Nanobody substitutions against a putative modified peptide from the Telluria group

The binder covers a mostly helical surface of its target, a putative modified peptide from the Telluria group, where aspartates and small polar residues lie beside aromatic and aliphatic side chains. All structures and binding effects here are computed, not measured, and may be mistaken.

Target sequence: MTTQPTDSLDTLLDYLASDEAFRERMLGDPVGALGSIGITLDPAQVPAVRSLPSKESIAADRDAIKQKLGGTVGMLPFFLSGKL

Starting nanobody: QVQLVESGGGLVQAGDSLRLSCAASGRTDGPPFMGWFRQALGKEREFVAVINLNIGRTYYTDSVKGRFTISRDNAKNTVYLQMNSLKPEDTAVYYCARQAPHLYGPPNDPGGYGYWGQGTQVTVSS

This is the structural model for those sequences.
Amino acid sequence: MTTQPTDSLDTLLDYLASDEAFRERMLGDPVGALGSIGITLDPAQVPAVRSLPSKESIAADRDAIKQKLGGTVGMLPFFLSGKL
Amino acid sequence: QVQLVESGGGLVQAGDSLRLSCAASGRTDGPPFMGWFRQALGKEREFVAVINLNIGRTYYTDSVKGRFTISRDNAKNTVYLQMNSLKPEDTAVYYCARQAPHLYGPPNDPGGYGYWGQGTQVTVSS
């Protein structure tokens, strides 16, 4: 049995900071993109208008973004809507 | 297609160090994680350490934190695993792995890795 040392928000921010195809999927199909990395987002909570910080901003401000998300996935709808 | 070649394994005593290398060749686009898994005799393959090749972030299984360091040299398409303070429990075949296109997932899940090396044996005697 392997230990699972990574947290889901770190995985999300890694892909958003480093992978353009994943960023495009997050904007177009956030439930599917999050599902691919093990995060369940209720489709009813998906905002109609979506945005993401730039790859560079996520890399530079990672700890602050993670702190605003609060270590949980409950703030992801606000993050996707640009309100974080 | 990506090919991965590991080197640097061997027989050492507890407390010794080893450095593994994994050179990648071929096309390397796709999700950014590359690193090391290991399989001890009679056990399942387990996560050891991975690095995000694009941004340099690293992840380690708990039992190696503080002892192992993964690093990259993107100019050489190579990752390294510096293994210090080796213990008999570290004895295993160490496999290099790289994510394949379209295979996202948690970086410690071997199911997200489509390219694997043949493995290099590390044996740590007490």
């Amino acid at each position: 049995m392997t230990t699972q040392p990574t947290d889901s928000l770190d995985t999300l921010l890694d892909y958003l900071a480093s992978d353009e195809a994943f960023r495009e999927r997050m904007l177009g199909d956030p439930v599917g993109a999050l599902g691919s990395i093990g995060i369940t987002l209720d489709p009813a909570q998906v905002p109609a208008v979506r945005s993401l910080p730039s790859k560079e901003s996520i890399a530079a401000d990672r700890d602050a973004i993670k702190q605003k998300l609060g270590g949980t996935v409950g703030m992801l709808p606000f993050f996707l809507s640009g309100k974080l | 297609q990506v090919q991965l070649v590991e080197s640097g394994g061997g027989l050492v005593q507890a407390g010794d160090s080893l450095r593994l290398s994994c050179a990648a060749s071929g096309r390397t686009d796709g999700p950014p994680f590359m690193g090391w898994f290991r399989q001890a005799l009679g056990k399942e393959r387990e996560f050891v350490a991975v690095i995000n090749l694009n941004i340099g972030r690293t992840y380690y299984t708990d039992s190696v934190k503080g002892r192992f360091t993964i690093s990259r040299d993107n100019a050489k398409n190579t990752v390294y695993l510096q293994m210090n303070s080796l213990k008999p429990e570290d004895t295993a075949v160490y496999y290099c792995a790289r994510q394949a296109p379209h295979l996202y997932g948690p970086p410690n899940d071997p199911g997200g890795y489509g390219y694997w090396g043949q493995g290099t044996q590390v044996t740590v005697s007490s």

Residues are numbered sequentially along each chain, not by an antibody scheme. Every substitution is in the binder, and each variant is built on and compared with the best design so far.

How does I55L, in CDR2, change affinity for the target? It probably raises it, and the substitution is kept. Leucine rests against the same helical target residues as isoleucine: Asp14, Ala17 and Ser18. Nearby, binder Asn52 gains a hydrogen bond to target Asp14, and binder Pro32 reaches target Ser18. Moving the branch away from the backbone may let these neighbors settle more closely.

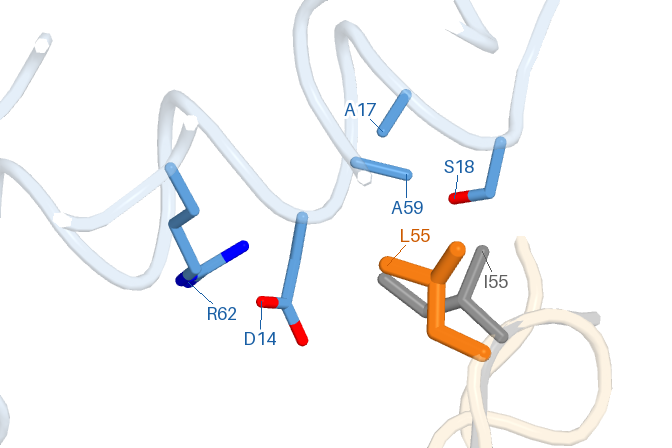
I55L near target Asp14, Ala17 and Ser18, with the old side chain gray, the new one orange and target residues blue. Here and below, any dashes link polar atoms that lie close in one sampled model; only those that persist from model to model count as bonds in the text.

Does P106L, in CDR3, make this nanobody a better binder? Yes, by prediction it does, and it is carried forward. Proline only grazes target Thr11 and Ile37, whereas leucine makes firm contact with Thr11. Its longer nonpolar reach plausibly outweighs the loss of binder Pro32's contact with target Ser18.

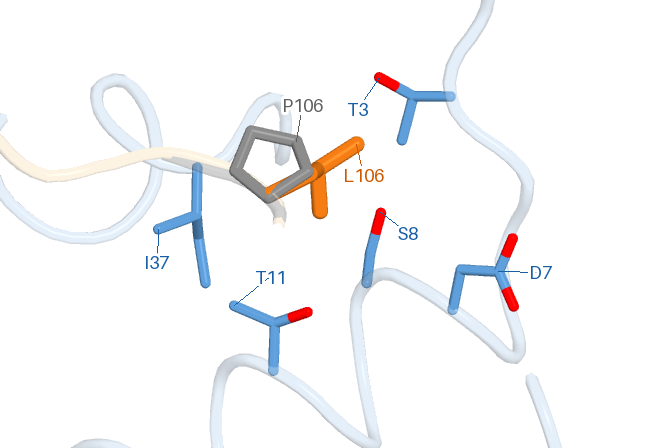
P106L with target Asp7, Ser8, Thr11 and Ile37.

Determine whether binding rises after G105L/P107F, both in CDR3. Yes, predicted binding rises greatly, and the pair joins the best design so far. Leu105 keeps glycine's backbone hydrogen bond to target Tyr15 and adds contact with Ser36. Proline at 107 touches target Thr11; phenylalanine also covers Asp7 and forms a backbone hydrogen bond to Thr11.

Binder Asn108 and Tyr59 gain hydrogen bonds to target Asp7 and Arg62, respectively, and binder Asn52 closes against Asp14, though binder Leu106 leaves Thr11. More buried surface and new hydrogen bonds could explain the gain, but neither substitution can be credited alone.

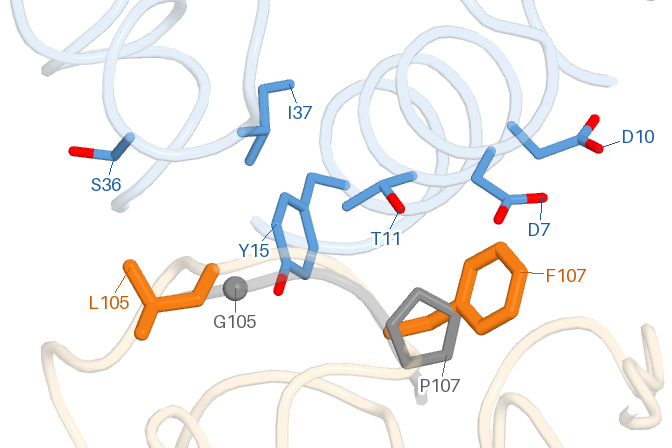
G105L/P107F with target Asp7, Thr11, Tyr15 and Ser36.

True or false: relative to the best design so far, L103D/Y104R in CDR3 would favor binding. False; it is predicted to disfavor binding strongly, and is dropped. Binder Tyr104 lies against target Tyr15, Asp19 and Phe22 and hydrogen-bonds to Asp19, a loop residue. Arginine loses all of this and merely brushes Ser36. Position 103 trades faint contact with target Tyr15 for faint contact with Arg25 and Ser36. Binder Leu105 moves against the target's two rings, apparently without compensating. The lost tyrosine is a likely cause, though the pair does not isolate it.

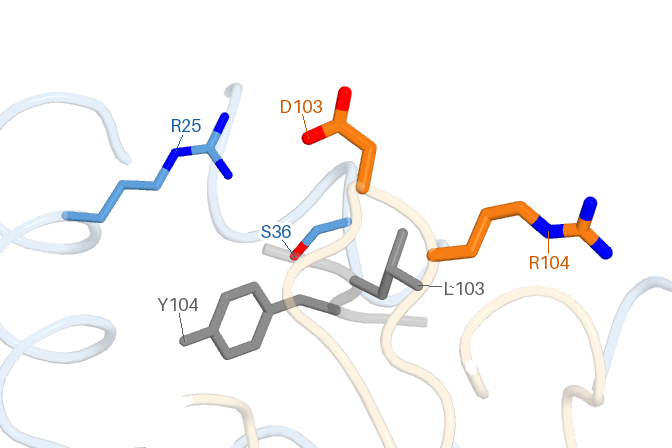
L103D/Y104R near target Arg25 and Ser36, with the old binder overlaid on the new pose.

Is the Y104G variant predicted to strengthen or weaken binding? It is predicted to weaken it greatly, so tyrosine stays. Glycine has no side chain and holds no lasting contact with the target. Binder Pro31 and Leu105 pick up target Tyr15, and Leu105 also meets Phe22, but they seem to be poor replacements for an aromatic ring with a hydrogen-bonding tip.

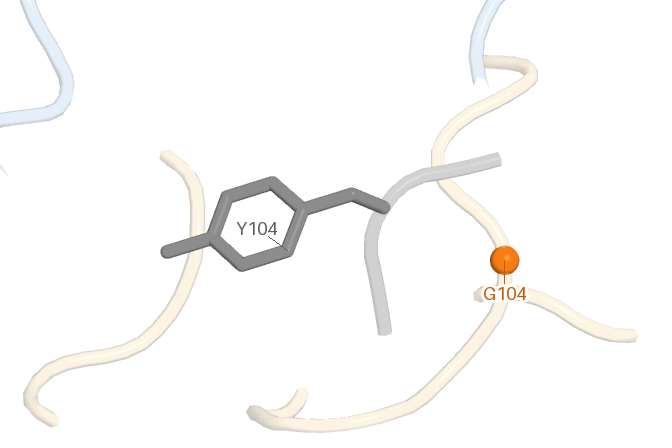
Y104G with the old binder overlaid on the new pose and no target residue near enough to draw.

How does F107I change affinity for the target? It probably lowers it sharply, and phenylalanine is retained. Isoleucine preserves the contact and backbone hydrogen bond with target Thr11, but touches Tyr15 instead of Asp7. Being hydrophobic appears insufficient here: a flat ring may cover this part of the helix better than a short, branched chain.

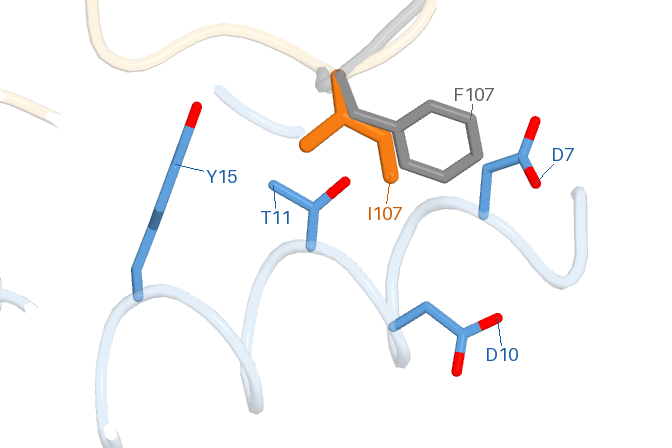
F107I with target Asp7, Asp10, Thr11 and Tyr15.

Does Y104K/L106W make this nanobody a better binder? No, it is modelled as a far worse one and is discarded. Lysine finds no steady partner in place of tyrosine's contacts. Leu106, which in the best design so far touches target Asp7, Ser8 and Ile37, gives way to a tryptophan that lies against Ile37 and Gly38 and hydrogen-bonds to the Ile37 backbone. The binder shifts, its Asn52 releasing target Asp14 and its Tyr59 releasing Asp10. Either the missing tyrosine or the bulky tryptophan could be responsible.

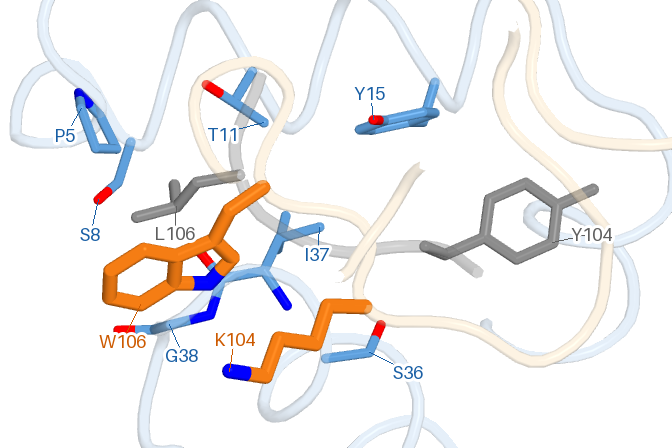
Y104K/L106W with target Ser8, Tyr15, Ile37 and Gly38.

Determine whether binding rises after Y104L. No, predicted binding falls, and the variant is set aside. Leucine still touches target Tyr15 and Phe22 and adds a backbone hydrogen bond to Ser36, but loses Asp19 entirely. The drop is smaller than with glycine, suggesting that nonpolar bulk does part of tyrosine's job, while the ring and hydroxyl do the rest.

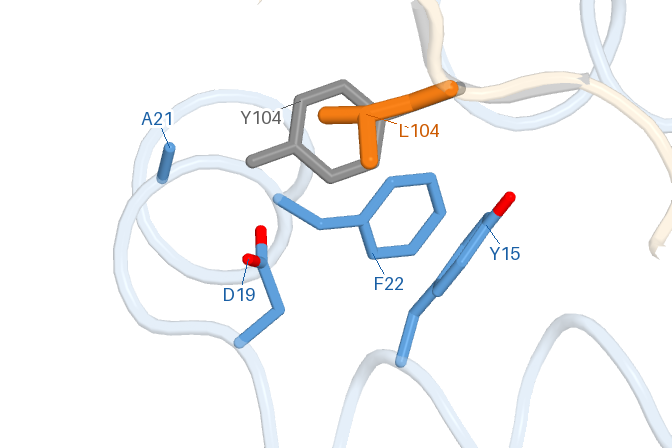
Y104L with target Tyr15, Asp19, Ala21 and Phe22.

True or false: N54I, in CDR2, would favor binding. False; predicted binding is about the same, so asparagine remains. Isoleucine keeps contact with target Ser18 but cannot make asparagine's hydrogen bond to its backbone. That bond may be worth little, or the loss may be offset by nonpolar contact and a new backbone hydrogen bond from binder Tyr104 to target Ser36.

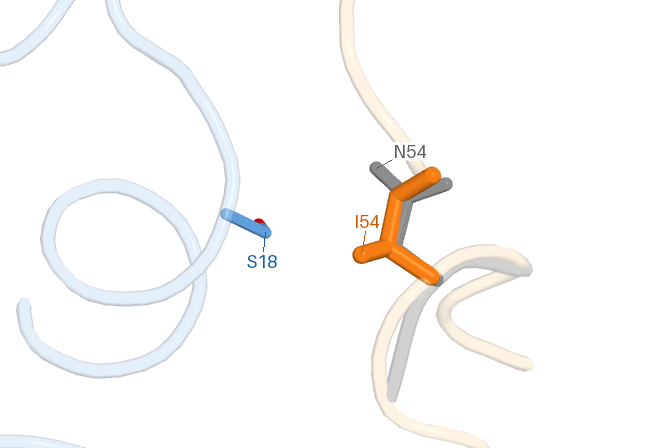
N54I beside target Ser18.

Is the R57S variant, altered in CDR2, predicted to strengthen or weaken binding? Neither; predicted binding hardly moves, and it is not adopted. Arginine forms a salt bridge with target Asp14 but also presses against the like-charged target Arg62. Serine simply hydrogen-bonds to Asp14. Losing an attraction and a repulsion together may roughly cancel.

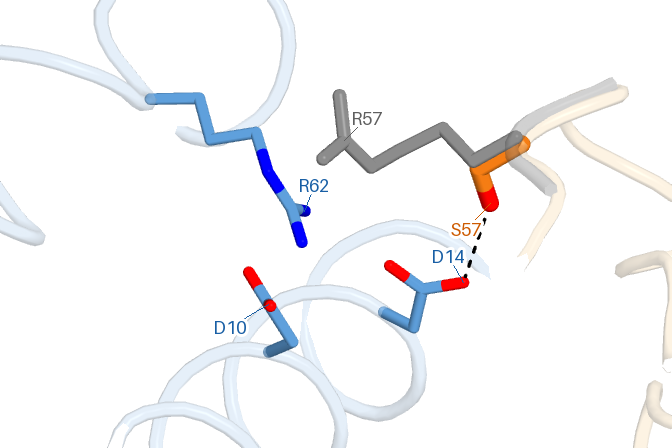
R57S with target Asp10, Asp14 and Arg62.

How does R57Q/Y104L change affinity for the target? It probably lowers it a great deal, and neither substitution is kept. The pair removes the salt bridge to target Asp14 and the hydrogen bond to target Asp19, and no reliable bound arrangement emerges. Y104L alone is less costly, so glutamine seems to add harm in this setting, for reasons the contacts cannot show.

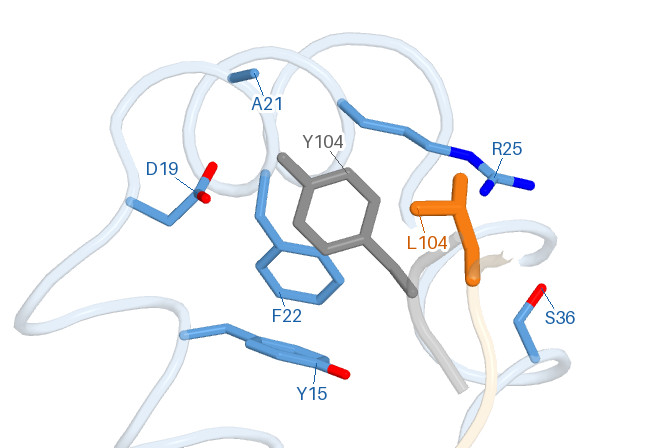
Y104L from the R57Q/Y104L variant, overlaid on the earlier pose near target Tyr15, Asp19 and Phe22.

Does F33K/N54D make this nanobody a better binder? No, it is predicted to be much worse and is rejected. Binder Phe33, in CDR1, normally rests on target Asp14 and Tyr15, and binder Asn54 on Ser18. The variant cannot be placed with confidence. Exchanging a ring for a charge that is costly to bury is a plausible cause, but the aspartate may contribute.

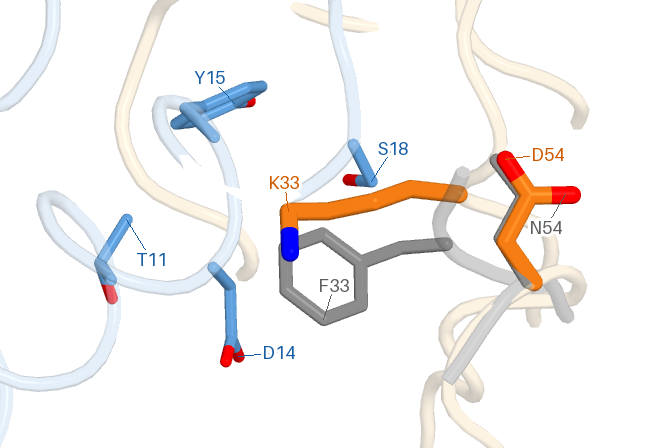
F33K/N54D with target Thr11, Asp14, Tyr15 and Ser18.

Determine whether binding rises after Q99L, in CDR3. No, computed binding falls, so glutamine stays. Its hydrogen bond to target Tyr15 becomes a nonpolar contact, and binder Leu55 loses target Ala17 and Ser18, although binder Tyr104 gains Ala21. Target Tyr15 seems to prefer a polar partner on this side.

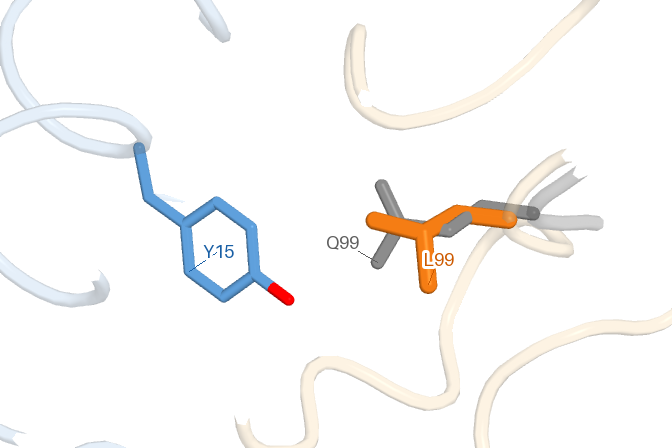
Q99L beside target Tyr15.

True or false: N52R, in CDR2, would favor binding. False; it is expected to disfavor binding heavily, and is not kept. Asparagine sits against target Asp14 and hydrogen-bonds to it. Arginine might seem a natural partner for that acid, yet the variant's placement becomes uncertain, perhaps because the long side chain has too little room.

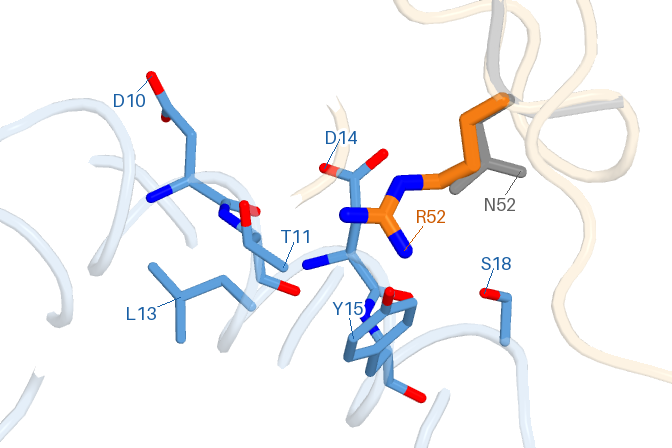
N52R overlaid on the earlier pose near target Asp10, Thr11, Asp14 and Tyr15.

Is the Y104D variant predicted to strengthen or weaken binding? It is predicted to weaken it severely and is left behind. No dependable complex is obtained. In tyrosine's place, aspartate would offer little surface to target Tyr15 and Phe22 and could repel Asp19.

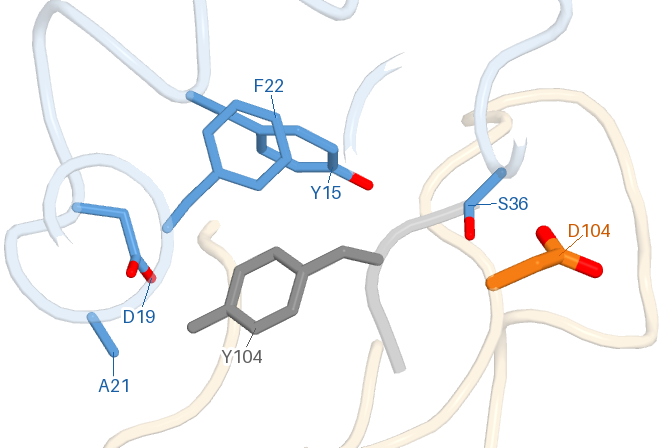
Y104D overlaid on the earlier pose near target Tyr15, Asp19 and Phe22.

How does N54E/F107Y change affinity for the target? It probably leaves it about unchanged, and the best design so far stands. Glutamate touches target Ser18 without asparagine's hydrogen bond. Tyrosine keeps the contact with target Asp7 and the backbone hydrogen bond to Thr11, though it no longer lies against Thr11. This fits a tolerant position 54 and a preference for a ring at 107, but opposing effects could be hidden.

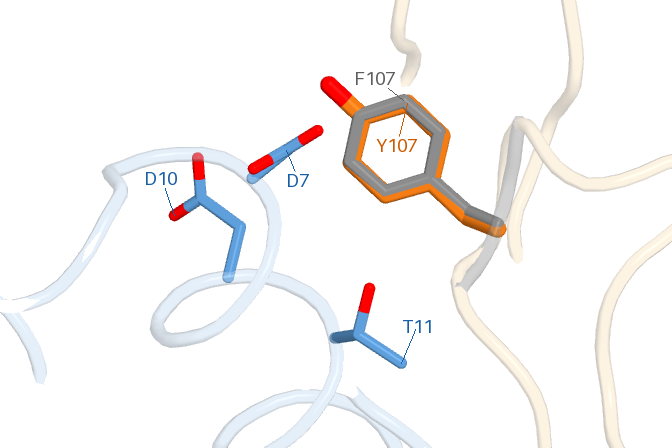
F107Y from the N54E/F107Y variant, with target Asp7, Asp10 and Thr11.

The best design overall is I55L/G105L/P106L/P107F, predicted to bind far better than the start, with a confidently modelled interface.

Final nanobody: QVQLVESGGGLVQAGDSLRLSCAASGRTDGPPFMGWFRQALGKEREFVAVINLNLGRTYYTDSVKGRFTISRDNAKNTVYLQMNSLKPEDTAVYYCARQAPHLYLLFNDPGGYGYWGQGTQVTVSS

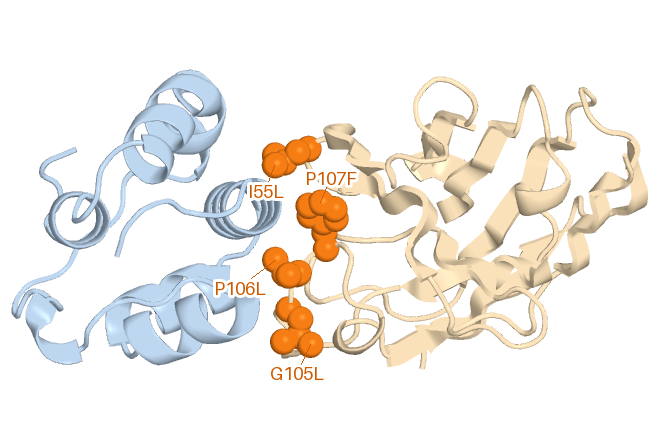
The whole final complex, with the target pale blue, the binder pale orange and side chains that differ from the start as orange spheres.

The predictions favor a binder that surrounds target Asp14 and Tyr15 and extends CDR3 over the neighboring surface. In that loop they favor tyrosine at 104, covering target Tyr15 and Phe22 while hydrogen-bonding to Asp19; an aromatic ring at 107, over target Asp7; leucines at 105 and 106; and polar glutamine at 99. In CDR2 they favor compact asparagine at 52 and leucine at 55, while 54 is more forgiving and 57 accepts serine as well as arginine. Binder Phe33 and Tyr59, both against target Asp14, are prudent to keep. The predictions argue against shrinking or charging position 104, putting isoleucine at 107 or leucine at 99, and adding a long positive side chain at 52 merely because the target is acidic there.